Q: What are the two sequences?

A: The target, from a Mucoromycota hypervirulence associated protein with a TUDOR domain, is: MPVGKNDIKLGDRVEYHPIGGAPQLSTGVVEEILTETRAAGDTGVIVQASEEEPRIVIKNDNTGKASAYKLTNIEKKL

The starting nanobody, numbered sequentially along its chain, is: QVQLQESGGGLVQAGGSLRLSCAASGYDSPIIFMGWYRQAPGKEREFVAAINSGGQILYADSVKGRFTISRDNAKNTVYLQMNSLKPEDTAVYYCAAILLRRPREFYWGQGTQVTVSS

Predicted complex (target, then binder):
């Protein structure tokens, strides 16, 4: 079941694909939910975001680095 | 203590040009993001253009090809060159910055009015 925008909250643990369309999975914690375009995560990459298509900043459990992802990158809540 | 000073707004006829400036002062950590947002009466604020410390630039689709953001690193100043202006570009334009030490917080300027007459 795809994860919807209302299913994700700050602090949730998630399983997700760091590279969209690729099979590799990672786990992490949701740190921010961005609803407007801005610099995101530890890298400062500018990401497009809106209320309709938010970006989810996830801190990777293994690396500790936070990056922004689309909802479609999230496989499930843990 | 972070202050963003916008300038360059005004009234211009459609097809004309304006150049906005935003100078940052009072920061005690590096600025990692500077951008422009705009808000027309009765509408939500929308993203226009931004540049980050790594040199990444992003534009809203509605302004691509007409607006150019640039940065003067020596002055921590960003510019927005707005060409081929349309009445739809009429809005208050706000400069925003994000500092390294507080990456979740925007610092905002006071805004500058841009009015494009038909």
């Amino acid at each position: 079941m795809p994860v919807g925008k209302n299913d994700i909250k700050l602090g949730d643990r998630v399983e997700y694909h760091p590279i969209g369309g690729a099979p590799q999975l990672s786990t992490g914690v949701v740190e921010e939910i961005l609803t407007e375009t801005r610099a995101a995560g530890d890298t400062g990459v500018i990401v497009q975001a809106s209320e309709e298509e938010p970006r989810i900043v996830i801190k990777n459990d293994n690396t500790g680095k936070a990056s922004a992802y689309k909802l479609t990158n999230i496989e499930k809540k843990l | 203590q972070v202050q963003l000073q916008e300038s360059g707004g005004g009234l211009v006829q459609a097809g004309g040009s304006l150049r906005l400036s935003c100078a940052a002062s009072g920061y005690d950590s590096p600025i990692i993001f500077m951008g422009w947002y705009r808000q027309a009466p009765g509408k939500e604020r929308e993203f226009v253009a931004a540049i980050n410390s790594g040199g990444q630039i992003l534009y809203a689709d509605s302004v691509k090809g007409r607006f150019t953001i640039s940065r003067d690193n020596a002055k921590n100043t960003v510019y927005l060159q707005m060409n081929s202006l349309k009445p739809e570009d009429t809005a208050v334009y706000y400069c925003a910055a994000i500092l390294l030490r507080r990456p979740r917080e925007f610092y905002w300027g006071q805004g500058t009015q841009v009015t494009v007459s038909s």

Q: Where do they meet?

A: Around the target's strand and loop residues from Glu32 to Gln48. The binder's CDR3 faces target Glu32 and Arg38, its CDR2 faces Gly44, Ile46 and Gln48, and its framework meets Glu36 and Thr37. Every structure and binding outcome here comes from computation, not measurement.

Q: What is the net effect on binding when the starting binder takes Leu58Phe and Arg104Tyr?

A: A predicted net loss, and the mutant cannot be placed reliably. Leu58 in CDR2 lies against target Ile46 and Gln48, while Arg104 in CDR3 forms a salt bridge with target Glu32. Tyrosine lacks that charge, though either mutation could be responsible.

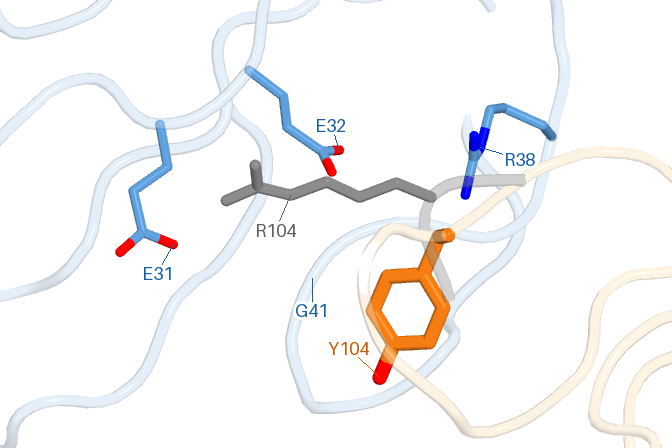
Arg104Tyr overlaid on the earlier pose near Glu31, Glu32 and Arg38, with the old side chain gray, the new orange and target residues blue. Dashes in these pictures mark polar contacts in a single prediction; some don't hold up in repeat predictions, and the text doesn't count them.

Q: True or false: Leu100Gly would cost the binder some of its binding.

A: False; it is predicted to gain greatly and becomes the running best. Neither residue makes lasting contact with the target, so glycine probably helps by letting CDR3 rearrange. Binder Ile98 now meets target Arg38, and binder Arg102 gains salt bridges to Glu31 and Asp42. Meanwhile, binder Arg104 leaves Glu32 and Pro103 loses its backbone hydrogen bond to Arg38.

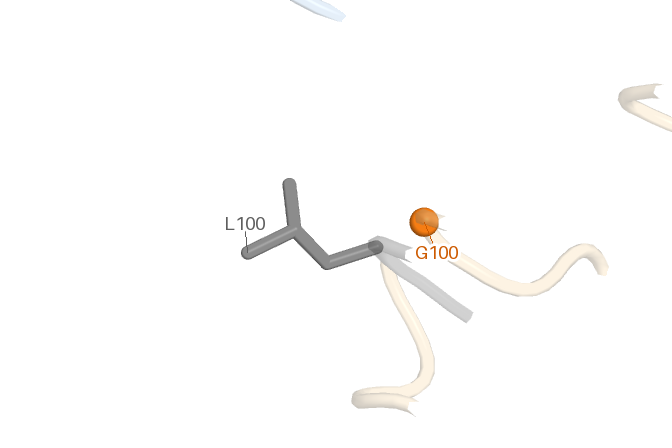
Leu100Gly, with no target residue near enough to draw.

Q: Relative to the running best, would Ile98Phe be expected to raise or lower binding?

A: Lower it sharply, most likely. Ile98 in CDR3 rests against target Arg38, and with phenylalanine no dependable pose emerges. The larger ring may lack room among its present neighbors.

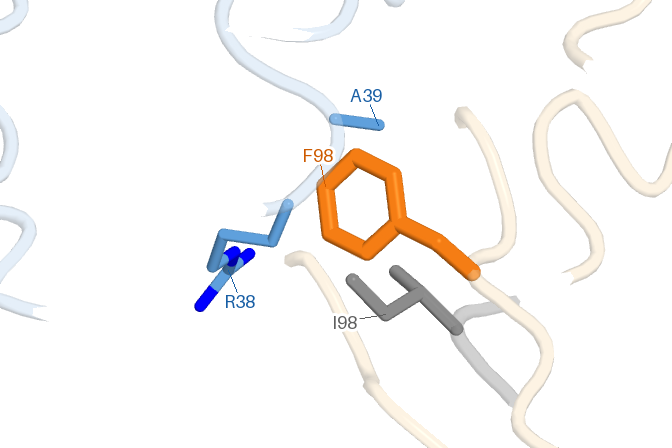
Ile98Phe beside target Arg38 and Ala39.

Q: Can you tell me whether Arg102Trp with Phe106Leu damages the interface?

A: No, predicted binding benefits, and this becomes the running best. In CDR3, position 102 trades salt bridges with target Glu31, Glu32 and Asp42 for a ring lying against both glutamates. Binder Arg104 takes over pairing with those glutamates, so their charge is still met. Leu106 keeps the phenylalanine's contact with target Arg38, and binder Ile98 also reaches Ala39. Neither mutation can be credited alone.

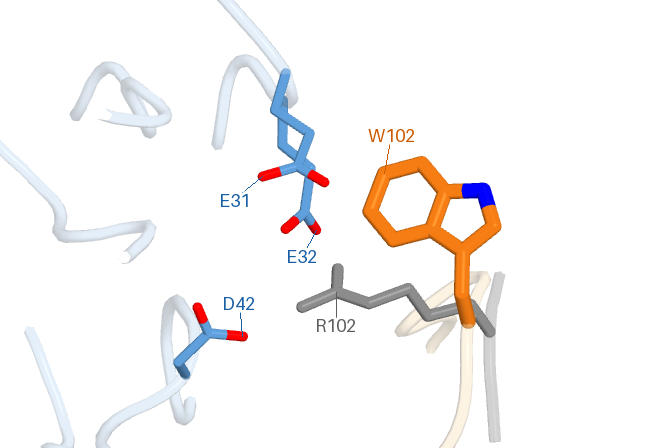
Arg102Trp beside target Glu31, Glu32 and Asp42.

Q: If the running best acquires Phe33Ala, Ile98Phe and Leu99Thr, which way would binding move?

A: Upward, by prediction, and all three are carried forward. Phe33 in CDR1 covers target Arg38, Ala39 and Ile46, whereas alanine only grazes Ala39 and Gly44. The new Phe98 lies across target Ala39, Ala40 and Gly44, whose small size suits a flat ring. Binder Ile32 gains contact with Thr43 and Gly44, and binder Ala50 with Ile46, while Trp102 leaves Glu32. Since Ile98Phe alone fares badly, removing the ring at 33 plausibly makes room for it. Position 99 stays off the target but could contribute indirectly.

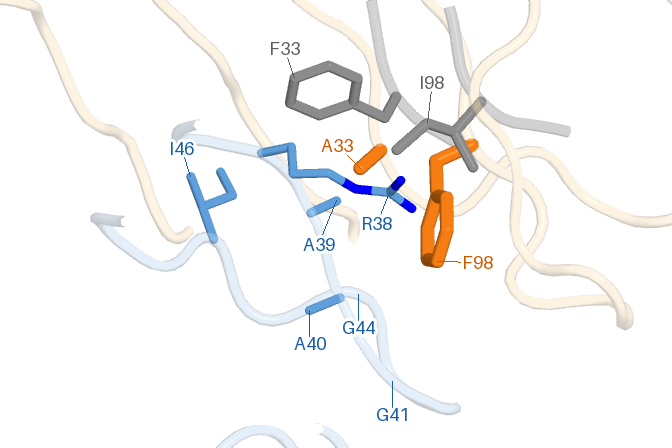
Ile98Phe and Phe33Ala near target Ala39, Ala40, Gly44 and Ile46.

Q: Do Gln56Arg and Phe98Trp make the association less stable?

A: Yes, much less stable in the prediction, with no trustworthy pose. Gln56 in CDR2 lies against target Ile46 and hydrogen bonds to its backbone. Arginine may not reproduce that geometry, and tryptophan may overfill the space over target Ala39 and Ala40.

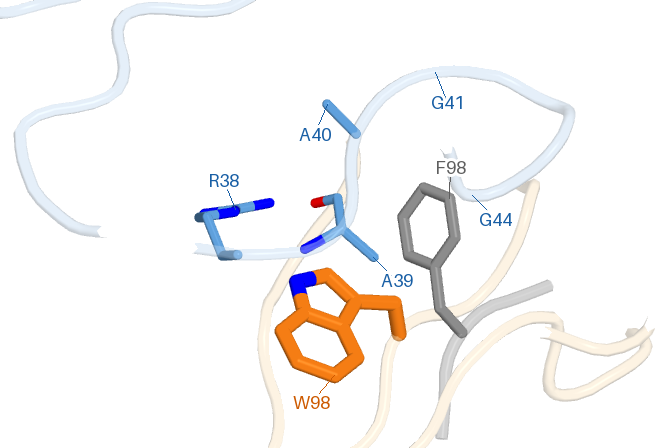
Phe98Trp near target Ala39, Ala40 and Gly44.

Q: What is the net effect of Ile51Val, Asn52Leu and Gln56Tyr in CDR2?

A: A large predicted loss, leaving the binder's placement uncertain. Ile51 only brushes target Ile46, but Asn52 and Gln56 hydrogen bond to the backbone of target Gly44 and Ile46, respectively. Amides suit an exposed strand edge, and losing both is a plausible cause.

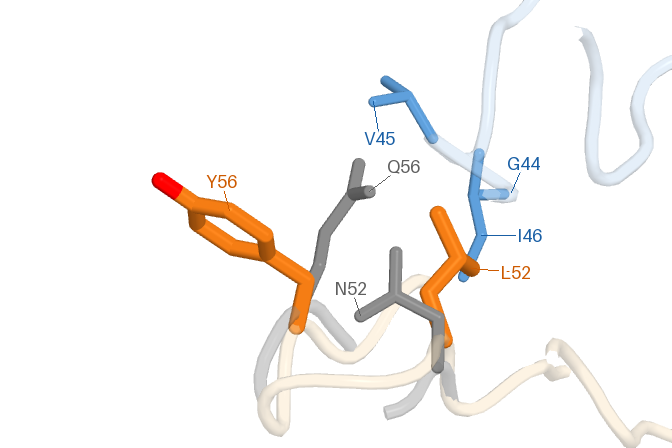
Asn52Leu and Gln56Tyr overlaid on the earlier pose beside target Gly44, Val45 and Ile46.

Q: True or false: Gln56Val alone would cost binding.

A: True, predicted binding falls steeply. Valine cannot hydrogen bond through its side chain and hardly reaches target Ile46. This isolates position 56 and suggests that glutamine's length and amide matter more than added hydrophobicity.

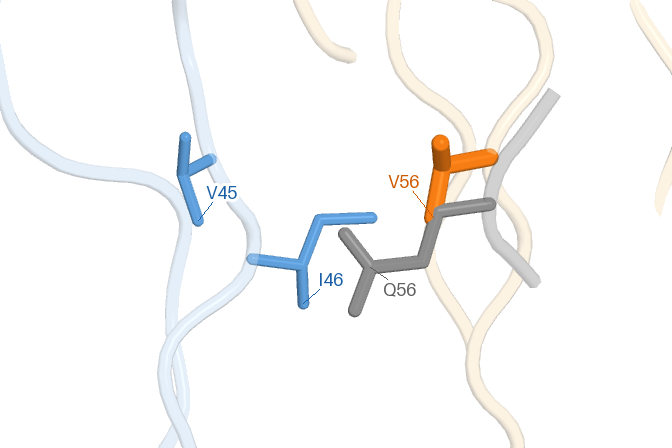
Gln56Val beside target Val45 and Ile46.

Q: Would Asn52Asp, Arg104Lys and Leu106Ser be expected to raise or lower binding?

A: Lower it greatly, most likely, and no convincing pose is found. Binder Arg104 pairs with target Glu31, Glu32 and Asp42; lysine keeps the charge but lacks the broad guanidinium group. Aspartate loses Asn52's hydrogen bond donor, and serine offers target Arg38 little nonpolar surface. Any of these could matter.

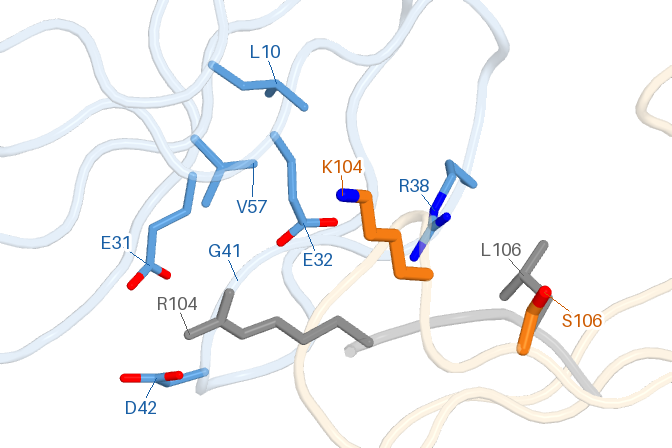
Arg104Lys and Leu106Ser overlaid on the earlier pose near target Glu31, Glu32, Arg38 and Asp42.

Q: Does Leu106Tyr damage the interface?

A: Yes, modelled binding suffers. Tyrosine keeps leucine's contact with target Arg38 and adds Ala39. However, binder Arg104 loses its close fit against Glu32 and its backbone hydrogen bond to Arg38. The ring seems to win its extra contact at a neighbor's expense.

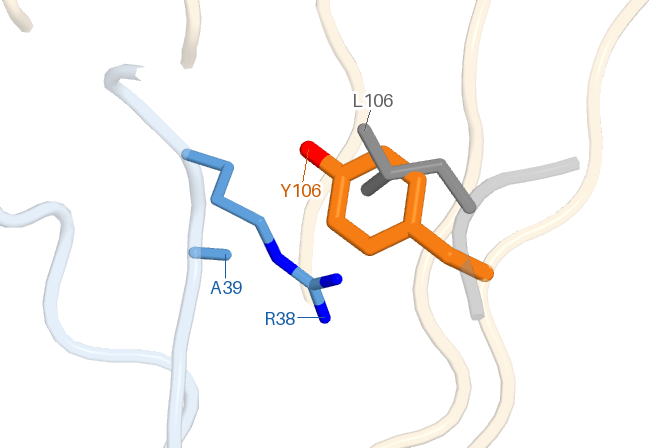
Leu106Tyr beside target Arg38 and Ala39.

Q: With Ile51Leu and Trp102Lys, which direction would binding move?

A: Probably nowhere; the prediction is about flat, so the running best stays. Leucine, like Ile51, only skims target Ile46. Lys102 replaces the ring's contact with target Glu31 by a salt bridge, but sits near the positively charged target Lys59. Attraction and repulsion may roughly cancel.

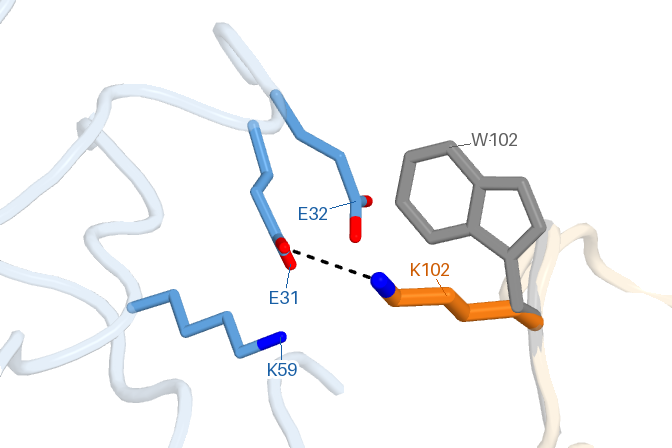
Trp102Lys near target Glu31, Glu32 and Lys59.

Q: Do Gln56Met, Leu58Gln and Pro103Asn make the association less stable?

A: Yes, the computed association is far weaker, and the pose shifts. Met56 lies against target Val45 and Ile46 without the backbone hydrogen bond, and Gln58 keeps Ile46 but loses target Gln48. Asn103 gives up proline's light touch on target Glu32. Binder Arg104 also leaves Glu32, and Asn52 leaves Ile46. As with valine, nonpolar contact at 56 seems a poor substitute for the amide, though here the blame may be shared.

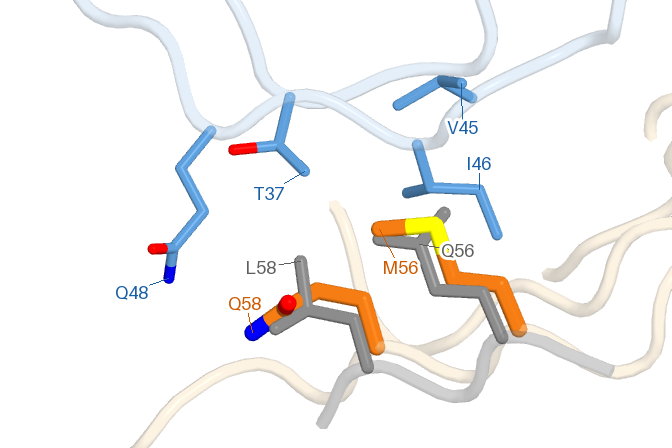
Leu58Gln and Gln56Met near target Val45, Ile46 and Gln48.

Q: What is the net effect of Gly100Ala, Pro103Tyr and Arg104Trp in CDR3?

A: A heavy predicted loss, with the binding mode unresolved. Gly100 sits just within reach of target Gly41 and Asp42, and Pro103 of Glu32; replacing them could reshape the loop. Tryptophan also cannot supply Arg104's salt bridges to the acidic patch.

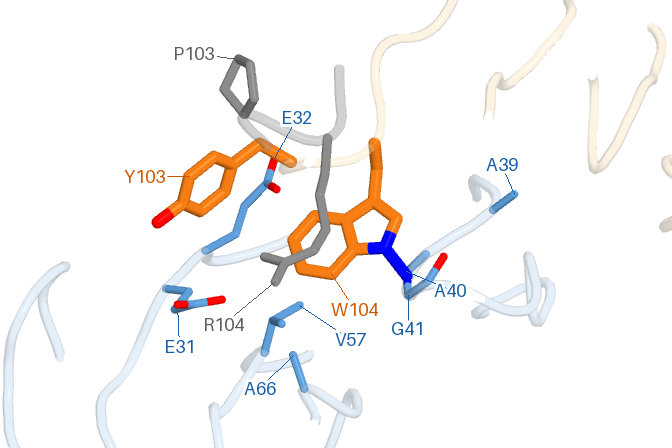
Arg104Trp and Pro103Tyr near target Glu31, Glu32 and Gly41.

Q: True or false: Phe98Leu with Pro103Lys would cost binding.

A: True, some predicted binding is lost. Leu98 still covers target Ala39 and Ala40 but misses Gly44, and Lys103 finds no stable partner despite the nearby acids. Binder Asn52 shifts its packing from Ile46 to Gly44, Leu58 leaves Gln48, and Trp102 leaves Glu31. Leucine may fill the ring's space only partly.

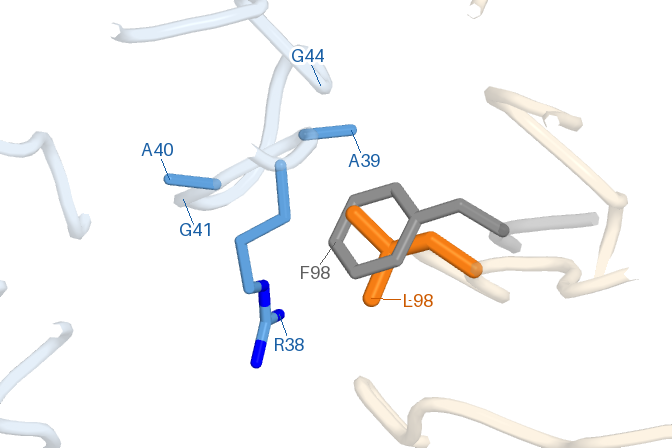
Phe98Leu near target Ala39, Ala40 and Gly44.

Q: Would Ala33Gly with Phe98Ile be expected to raise or lower binding?

A: Lower it substantially, most likely, and the complex cannot be modelled with confidence. Isoleucine serves at 98 in earlier designs, but alongside Phe33. With a ring at neither position, the surface around target Ala39 is probably left underfilled.

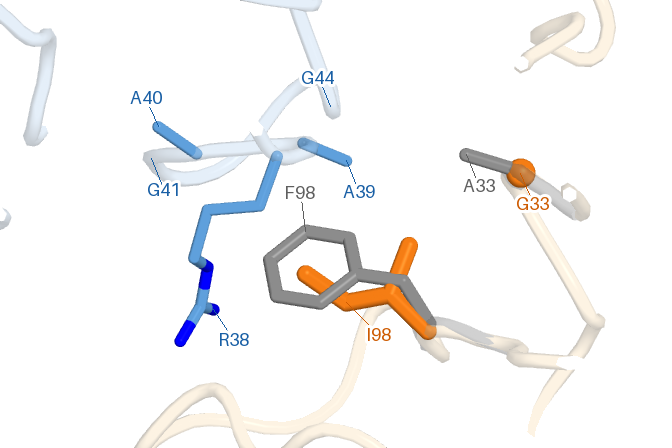
Phe98Ile and Ala33Gly overlaid on the earlier pose near target Ala39, Ala40 and Gly44.

Q: Do Phe98Ala and Trp102Ser damage the interface?

A: Yes, predicted binding suffers severely. Neither small side chain holds on to the target, so the ring contacts with Ala39, Ala40, Gly44 and Glu31 disappear. Binder Ile32 loses target Thr43, and Arg104 loses its salt bridge to Glu32. A regained backbone hydrogen bond from Pro103 to target Arg38 apparently cannot compensate.

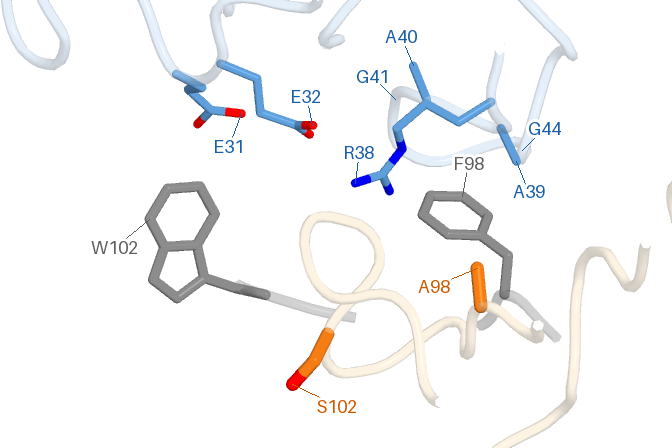
Phe98Ala and Trp102Ser near target Glu31, Ala39, Ala40 and Gly44.

Q: If the running best acquires Gln56Val and Arg104Met, where would binding go?

A: Far downward, by prediction, with no credible pose. Methionine is long but uncharged, so it cannot replace the salt bridges to target Glu31, Glu32 and Asp42. Gln56Val is already very costly alone, however, so methionine's share is unclear.

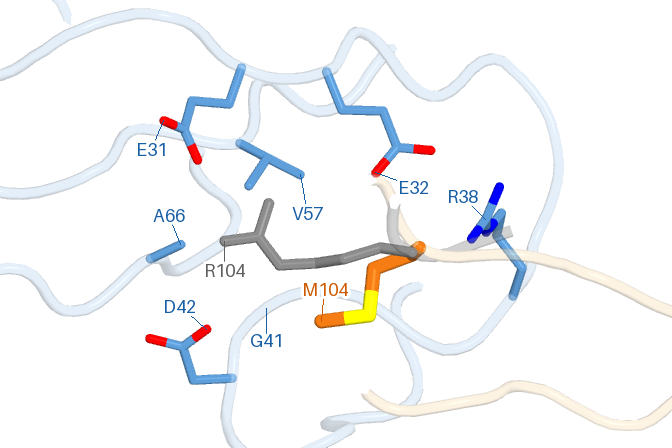
Arg104Met near target Glu31, Glu32 and Asp42.

Q: Do Phe98Tyr and Leu106Ile make the association less stable?

A: Yes, it is predicted to be less stable, and the running best stays. Tyr98 keeps the ring's contacts and adds a hydrogen bond to the backbone of target Gly41, while Ile106 still meets Arg38. Yet binder Arg104 loses its salt bridge to Glu32 and its backbone hydrogen bond to Arg38, which may outweigh the new bond.

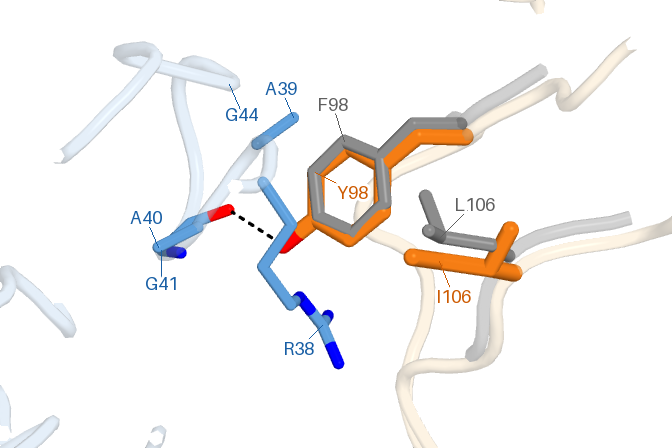
Phe98Tyr and Leu106Ile near target Arg38, Ala39 and Gly41.

Q: Which design is best overall?

A: The one carrying Phe33Ala, Ile98Phe, Leu99Thr, Leu100Gly, Arg102Trp and Phe106Leu. It has a confidently modelled interface and far better predicted binding than the start.

Its sequence is: QVQLQESGGGLVQAGGSLRLSCAASGYDSPIIAMGWYRQAPGKEREFVAAINSGGQILYADSVKGRFTISRDNAKNTVYLQMNSLKPEDTAVYYCAAFTGRWPRELYWGQGTQVTVSS

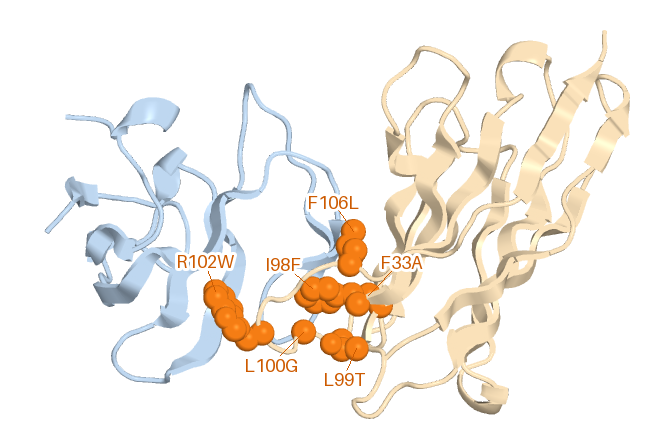
The final complex, with the target pale blue, the binder pale orange and the mutated side chains as orange spheres.

Q: What does this target want from a binder?

A: The predictions favor arginine at binder position 104 for the acidic patch of target Glu31, Glu32 and Asp42, although its replacements all come with other mutations. Along the target's Gly44 to Ile46 edge, they favor the amides of Asn52 and especially Gln56, with Leu58 covering Ile46. Over target Ala39, Ala40 and Gly44, they favor Phe98 paired with a small Ala33. Glycine suits binder position 100, leucine suits 106 against target Arg38, and 102 takes tryptophan or, about equally, lysine beside Glu31. Binder Tyr37 and Phe47 hold target Thr37 from the framework, but are untested.

The predictions argue against nonpolar residues at 56, rings at both 33 and 98 or at neither, and extra contacts that pull Arg104 from its partners.